# Recognition of a helical surface on GrpE by a minibinder

The surface covered by the binder was a largely helical stretch of GrpE from Buchnera aphidicola, where aliphatic and aromatic side chains lay among polar and charged ones. A minibinder of 70 residues met it with two helices.

Target sequence: MITKEIDNIKSLIYKQEKKLVDLKILSKKKIQIALKRSQEDIKNAYKYCLSKYIISILSDIDNLEKTIELSIKEKKFFSFISYQLKKILKSFLDLFKIYNINIINEINIPFDPNIHQAISISSSCDIQPNYVIMIMQKGYKLHDRLLRPAMVVVSQPS

Starting binder sequence: GDDDDDDDDDEEEFVRTVLKLSKMVEKALDGGHLHLAAEIQAILVDRIKNPDKESAEEVLRRGERILARA

The predicted pose of the binder on its target:
């Protein structure tokens, strides 16, 4: 009967239209997931580049600090030179704060191998074992990412 | 004498050179150019440690060339 065949064709068309709608929805979801992952990948790549950029200048900051110490200790130059170098250091550190770069330089805390690297051990009766006694080279971190550990002197373990 | 004037001029030139390099570093930092500032600051530190290695003109020219990349 022609009426029954028409109803069957209508049912097939309806099923195909539903499949197309379902495929469009799935395709949109896949595109959104890919876009979100791409955005996260770009964000992570930027963080990596910033980390490498900052690490490359940390030795220059260390040398500046050592030169300031030498200029004061040796009195080789007028206080003007020491003042200029300290001003430059402050300007660098102020920009580090803007970039959320934190200094690892606290003493009298427990040694933490996640942020410290022990370069020597010192005997002391007055200090708890495995404590940071002195900072030989400052460490730095960008937010929670370690850029460089602090090089420290640690009290002798008992 | 003239020899005394030469010695005073050398000290004045050294201080002036340090000041000029310091201003270049600050200018690079004000522009947010950390890497350029670090390069010029390394030149400044080297000048302080080795004042006879380069002439004042040579060291200032190097600093200006770096700053020009900003």
């Amino acid at each position: 009967m022609i009426t029954k065949e028409i109803d069957n064709i209508k049912s097939l068309i309806y099923k195909q239209e539903k499949k197309l709608v379902d495929l469009k929805i799935l395709s949109k979801k896949k595109i959104q997931i890919a876009l979100k992952r791409s955005q996260e990948d770009i964000k992570n790549a930027y963080k990596y580049c910033l980390s490498k950029y900052i690490i490359s200048i940390l030795s220059d900051i260390d040398n500046l600090e050592k030169t300031i110490e030498l200029s004061i200790k040796e009195k080789k130059f007028f206080s003007f030179i020491s003042y200029q170098l300290k001003k430059i250091l402050k300007s660098f550190l102020d920009l580090f704060k803007i970039y959320n770069i934190n200094i690892i330089n606290e003493i009298n805390i427990p040694f933490d191998p996640n942020i410290h690297q022990a370069i020597s051990i010192s005997s002391s009766c007055d200090i708890q074992p495995n404590y940071v006694i002195m900072i030989m080279q400052k460490g730095y971190k960008l937010h929670d990412r370690l850029l460089r550990p602090a090089m420290v002197v640690v009290s002798q373990p008992s | 004498g003239d020899d005394d004037d030469d010695d005073d001029d050398d000290e004045e030139e050294f201080v002036r050179t340090v000041l000029k390099l310091s201003k270049m570093v600050e200018k690079a930092l004000d522009g947010g150019h950390l890497h350029l500032a670090a390069e010029i600051q390394a030149i400044l530190v080297d000048r302080i440690k080795n004042p006879d290695k380069e002439s004042a003109e040579e060291v200032l020219r190097r600093g200006e060339r770096i700053l020009a990349r900003a």

All structures were computed, and every effect on binding was judged from a predicted interface rather than measured. Each trial modified the best design so far, called the baseline.

## The central helical face

The first trial, Ala38→Glu in the binder's second helix, was a probable severe impairment of binding. Alanine had rested against Ile57, Asp60 and Phe92 of the target, whereas the variant could not be placed reliably. Glutamate presumably needed more room than this site offered, and would also have brought a negative charge close to Asp60.

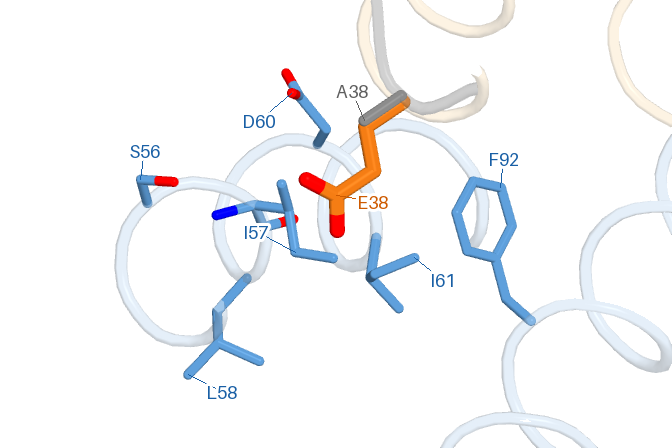
Ala38→Glu overlaid on the earlier pose, with the old side chain gray, the new one orange, and target residues including Ile57, Asp60 and Phe92 blue. Only one of the repeated predictions is pictured each time, with dashes for its possible hydrogen bonds; some don't hold up in repeat predictions, and the text doesn't count them.

With Ser22→Phe, Ala38→Pro, Gln41→Tyr and Lys49→His introduced together, predicted affinity fell sharply, and no dependable complex emerged. In the baseline, Gln41 had hydrogen-bonded to the backbone of target Asp60, while Ser22 and Lys49 only grazed the target. Loss of that bond, added aromatic bulk or a proline within a helix could each have been responsible.

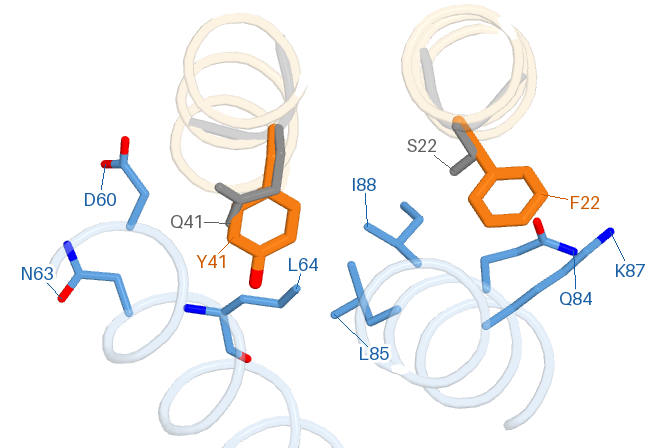
Gln41→Tyr and Ser22→Phe overlaid on the earlier pose, near target Asp60, Leu64, Gln84 and Ile88.

Relative to the baseline, Glu26→Asp was predicted to bind far worse. Glutamate in the first helix had formed a hydrogen bond with target Ser91, and the aspartate variant had no well-defined binding mode. Because the charge was conserved, the result suggested that reach mattered, although aspartate's lower helix propensity may have contributed.

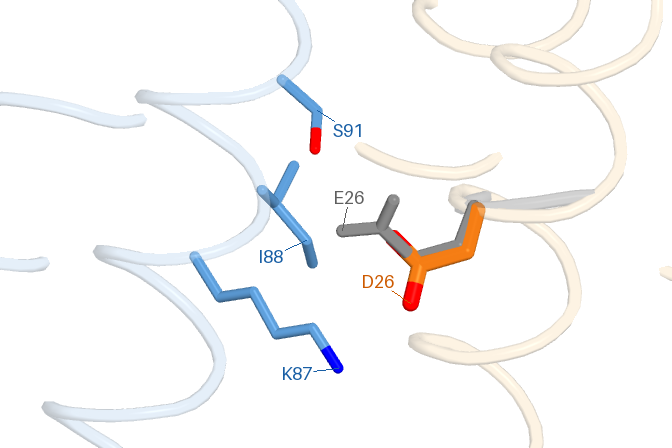
Glu26→Asp overlaid on the earlier pose, beside target Lys87, Ile88 and Ser91.

## Nonpolar contacts along both helices

Val15→Ile brought a probable improvement in binding and entered the baseline. Both residues lay against target Phe80 from the first helix. The additional carbon may have covered the aromatic ring better, but no new partner appeared to explain the gain.

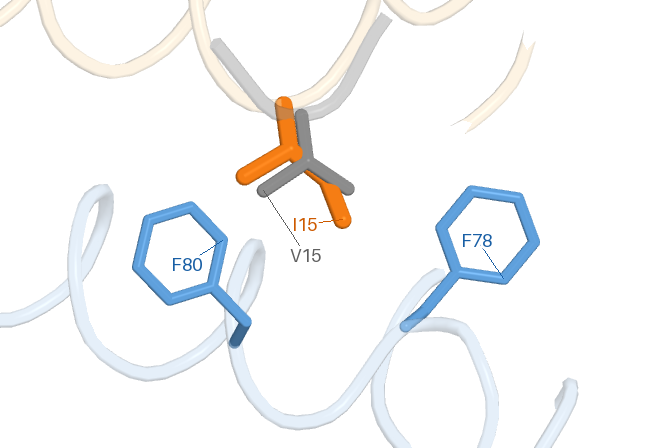
Val15→Ile beside target Phe78 and Phe80.

With Val25→Ala introduced, modelled affinity fell, and valine was retained. It had packed against target Ile88, which alanine scarcely reached. Elsewhere, binder Ser22 gained a hydrogen bond to target Gln84 and binder Gln41 settled against target Asp60, but these apparently did not repay the lost hydrophobic contact.

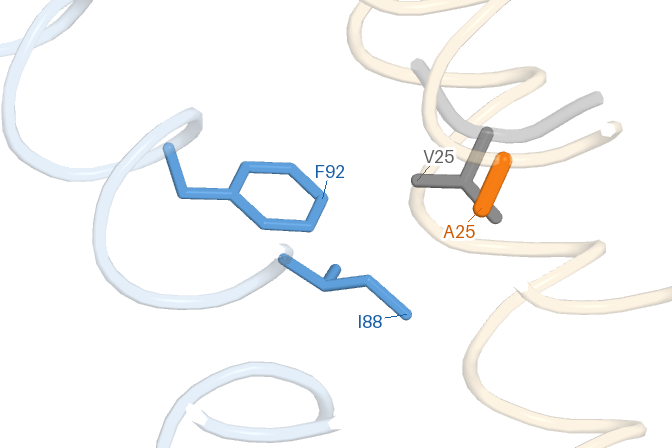
Val25→Ala beside target Ile88 and Phe92.

Compared with the baseline, His35→Met was expected to bind about equally well, and it was not adopted. Histidine, early in the second helix, had touched target Tyr53 and made a backbone hydrogen bond to it. Methionine contacted both Tyr53 and Ile57 of the target without that bond, while binder Ile48 lost touch with target Ile81. The gains and losses plausibly cancelled.

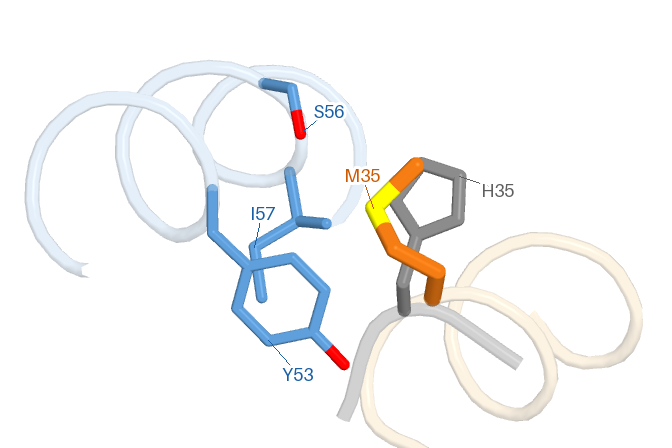
His35→Met beside target Tyr53, Ser56 and Ile57.

Ala38→Leu was a large predicted impairment. Alanine had fitted against target Ile57 and Phe92, but with leucine the binder found no convincing position. Since a hydrophobic replacement fared like the earlier charged one, limited space was the simplest explanation.

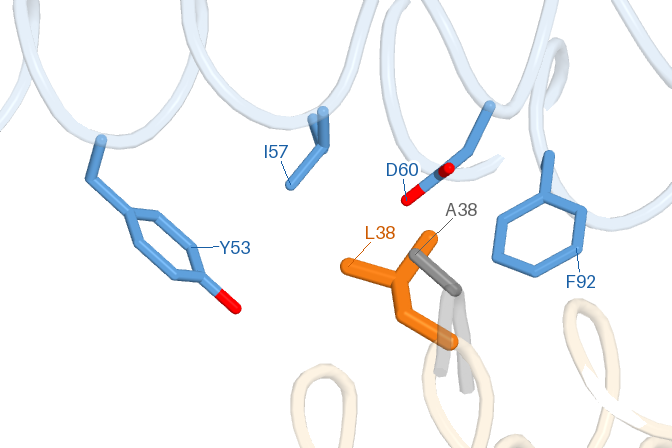
Ala38→Leu among target Tyr53, Ile57, Asp60 and Phe92.

## The target loop and the aromatic cluster

Once Glu11→Asp was introduced, computed affinity rose, and the replacement was carried forward. Glutamate had made no persistent contact, whereas aspartate formed a salt bridge with Lys76 and lay against Phe77, both in a target loop. Further along the first helix, binder Ile15 reached target Phe77, Val18 met target Phe80, and Ser22 hydrogen-bonded to target Gln84. The benefit may therefore have come from better seating of this whole segment.

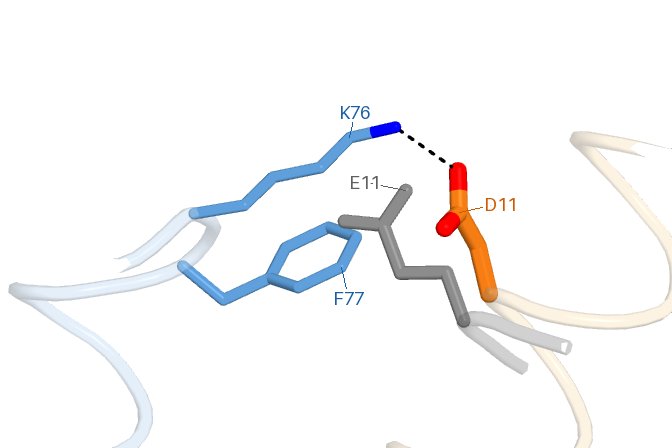
Glu11→Asp beside target Lys76 and Phe77.

Relative to this baseline, the combination of Phe14→Asp, Leu19→Phe, Leu34→Tyr and Ile48→Leu was predicted to bind far worse, and its placement was uncertain. All four original residues had made nonpolar contacts with the target: Phe14 with Phe77 and Ile81, Leu19 with Phe80, Leu34 with Ile57, Phe92, Leu95 and Tyr99, and Ile48 with Ile81 and Leu85. A carboxylate at position 14 or a rigid ring at position 34 could have disrupted this packing, but the trial isolated neither.

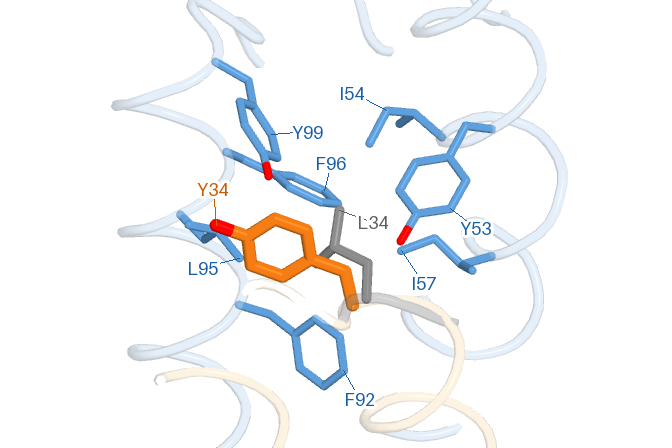
Leu34→Tyr overlaid on the earlier pose, among target Tyr53, Ile57, Phe92, Leu95 and Tyr99.

Glu26→Phe was a probable major impairment of binding. It removed the group that had hydrogen-bonded to target Ser91 and left no trustworthy arrangement of the two chains. Together with the aspartate result, this suggested a need for both length and polarity at position 26.

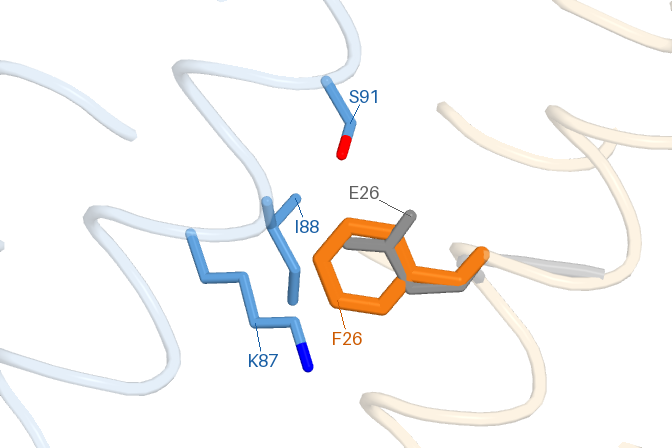
Glu26→Phe overlaid on the earlier pose, beside target Lys87, Ile88 and Ser91.

With Leu29→Asn, Leu34→Met, Ala42→Arg and Val45→Ile introduced, predicted affinity rose, and all four joined the baseline. Asn29 preserved leucine's contacts with target Ser91 and Phe92, adding a hydrogen bond to Ser91 and contact with Leu95. Met34 kept leucine's partners and also reached target Tyr53, Ile54 and Phe96, with a backbone hydrogen bond to Tyr53. Its flexible chain seemed well suited to this aromatic cluster. Arg42 formed a salt bridge with target Asp60 where alanine had made no lasting contact, and Ile45 lay against target Leu64 and Thr67 as valine had.

Other contacts also shifted. Binder Glu26 exchanged its bond to target Ser91 for packing and a salt bridge with target Lys87, and Ser22 settled against target Gln84. Binder Leu19 and Ala38 parted from target Phe80 and Ile57, respectively. No single replacement could be credited with the improvement.

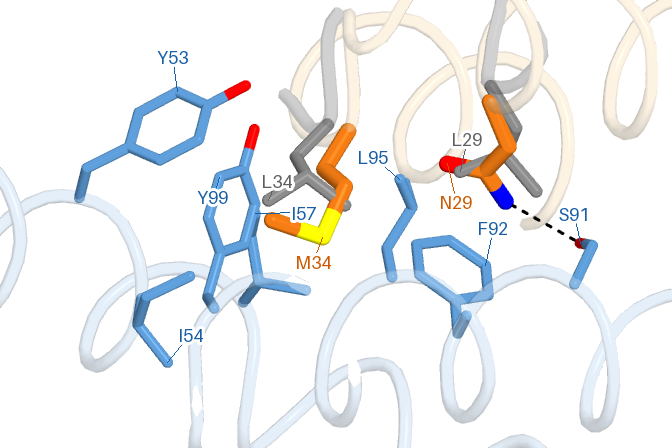
Leu34→Met and Leu29→Asn among target Tyr53, Ile54, Ile57, Ser91, Phe92, Leu95 and Tyr99.

## The binding face of the first helix

Against the new baseline, Ser22→Tyr was expected to bind far more weakly. Serine had touched and hydrogen-bonded to target Gln84, and the tyrosine variant could not be docked with confidence. A large ring probably did not fit between the opposing helices, a reading consistent with the earlier combination that put phenylalanine here.

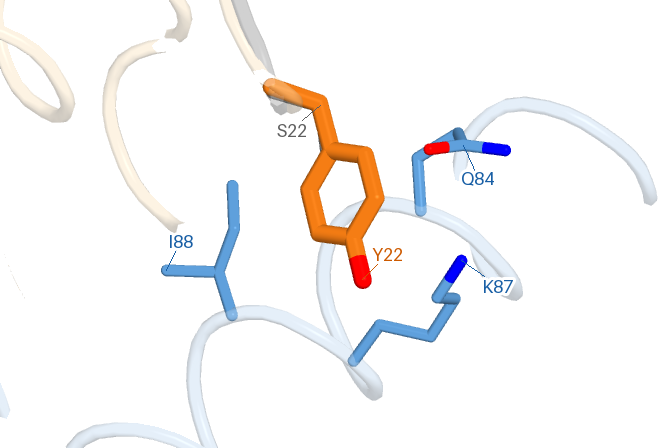
Ser22→Tyr overlaid on the earlier pose, beside target Gln84, Lys87 and Ile88.

The reversal Asp11→Glu made no appreciable difference to predicted binding, and aspartate stayed. Glutamate now made the same salt bridge with target Lys76 and packed against both Lys76 and Phe77. The earlier advantage of the shorter acid thus appeared to depend on the rest of the binder.

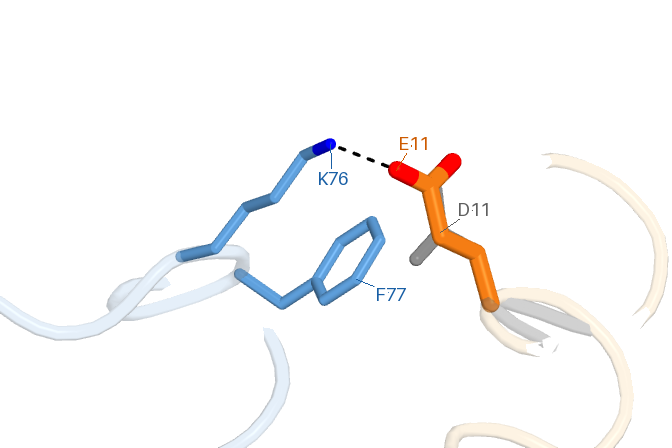
Asp11→Glu beside target Lys76 and Phe77.

With Ile15→Pro introduced, modelled affinity held steady, leaving the baseline unchanged. Proline maintained the contacts with target Phe77 and Phe80. It usually disturbs a helix, but may have been tolerated because it lay toward the beginning of this one.

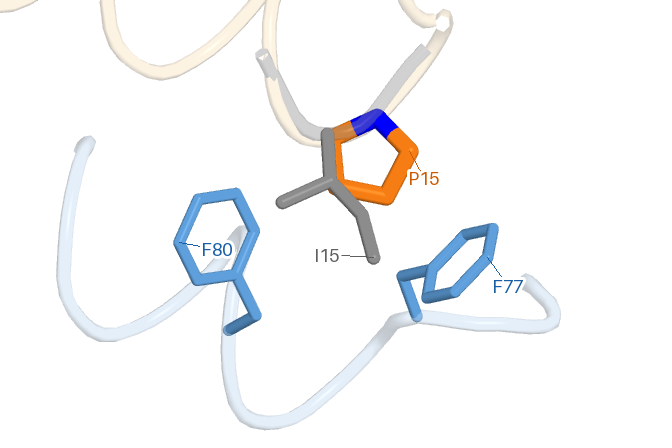
Ile15→Pro beside target Phe77 and Phe80.

Relative to the baseline, Ile15→Gln was predicted to bind about the same, and isoleucine was kept. Glutamine lay against the same two target phenylalanines, perhaps through its methylene groups. Despite the earlier gain from isoleucine over valine, the position seemed permissive in this background.

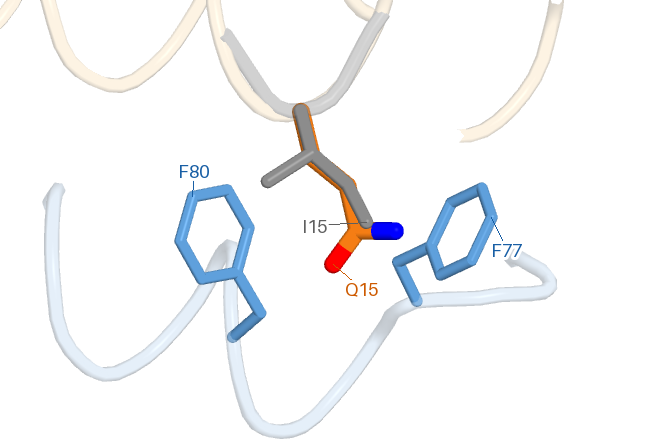
Ile15→Gln beside target Phe77 and Phe80.

Ser22→Thr was probably neutral for binding and was not carried forward. Threonine packed against target Gln84 and Ile88 but lacked serine's hydrogen bond. Binder His35 moved its hydrogen bonding from target Tyr53 to Ser56, and binder Glu26 lost its salt bridge with target Lys87. Position 22 apparently had room for an extra methyl group, though not for a ring.

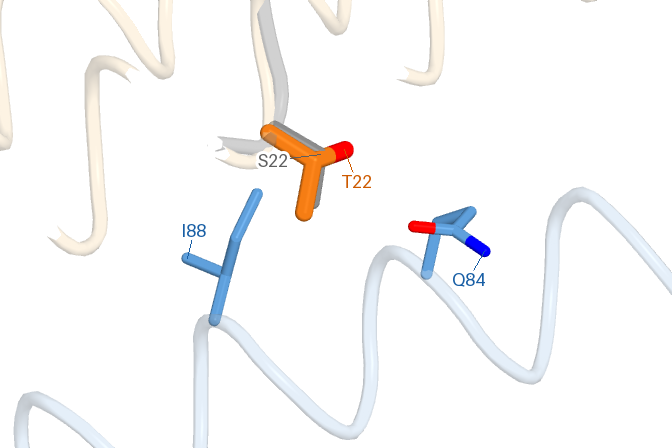
Ser22→Thr beside target Gln84 and Ile88.

## The interface as a whole

The best design carried Glu11→Asp, Val15→Ile, Leu29→Asn, Leu34→Met, Ala42→Arg and Val45→Ile. It was predicted to bind far better than the starting design, through a confidently modelled interface.

Final binder sequence: GDDDDDDDDDDEEFIRTVLKLSKMVEKANDGGHMHLAAEIQRILIDRIKNPDKESAEEVLRRGERILARA

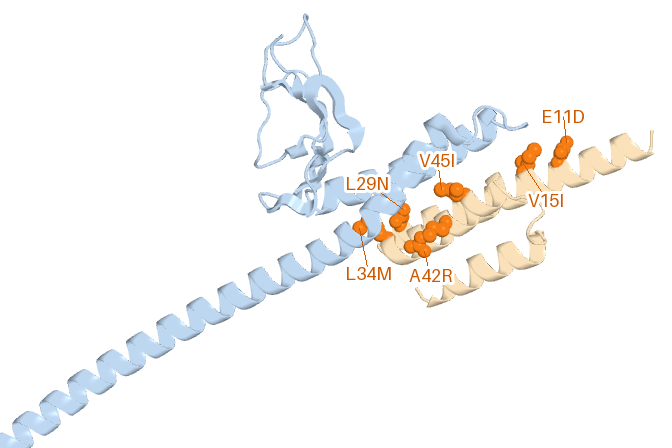
The whole final complex, with the target pale blue, the binder pale orange, and side chains that differ from the start as orange spheres.

The predictions favored an extended nonpolar face on the binder. At one end, Met34 occupied the cluster around target Tyr53, Phe92 and Tyr99. At the other, Phe14, Ile15 and Val18 covered target Phe77, Phe80 and Ile81. Between them, Val25 supplied the bulk to reach target Ile88, while Leu44, Ile45 and Ile48 lined the surface around target Leu64 and Leu85.

Polar pairs accompanied this face in the favored design: an acid at binder position 11 for target Lys76, glutamate at 26 for Lys87, asparagine at 29 for Ser91, and glutamine at 41 and arginine at 42 for Asp60. The last three were never tested individually. Positions 15 and 35 tolerated some variety, whereas the predictions preferred small residues at the apparently tight sites, alanine at 38 and serine or threonine at 22. They disfavored enlarging position 38, placing an aromatic ring at 22 or 26, and shortening either Val25 or Glu26.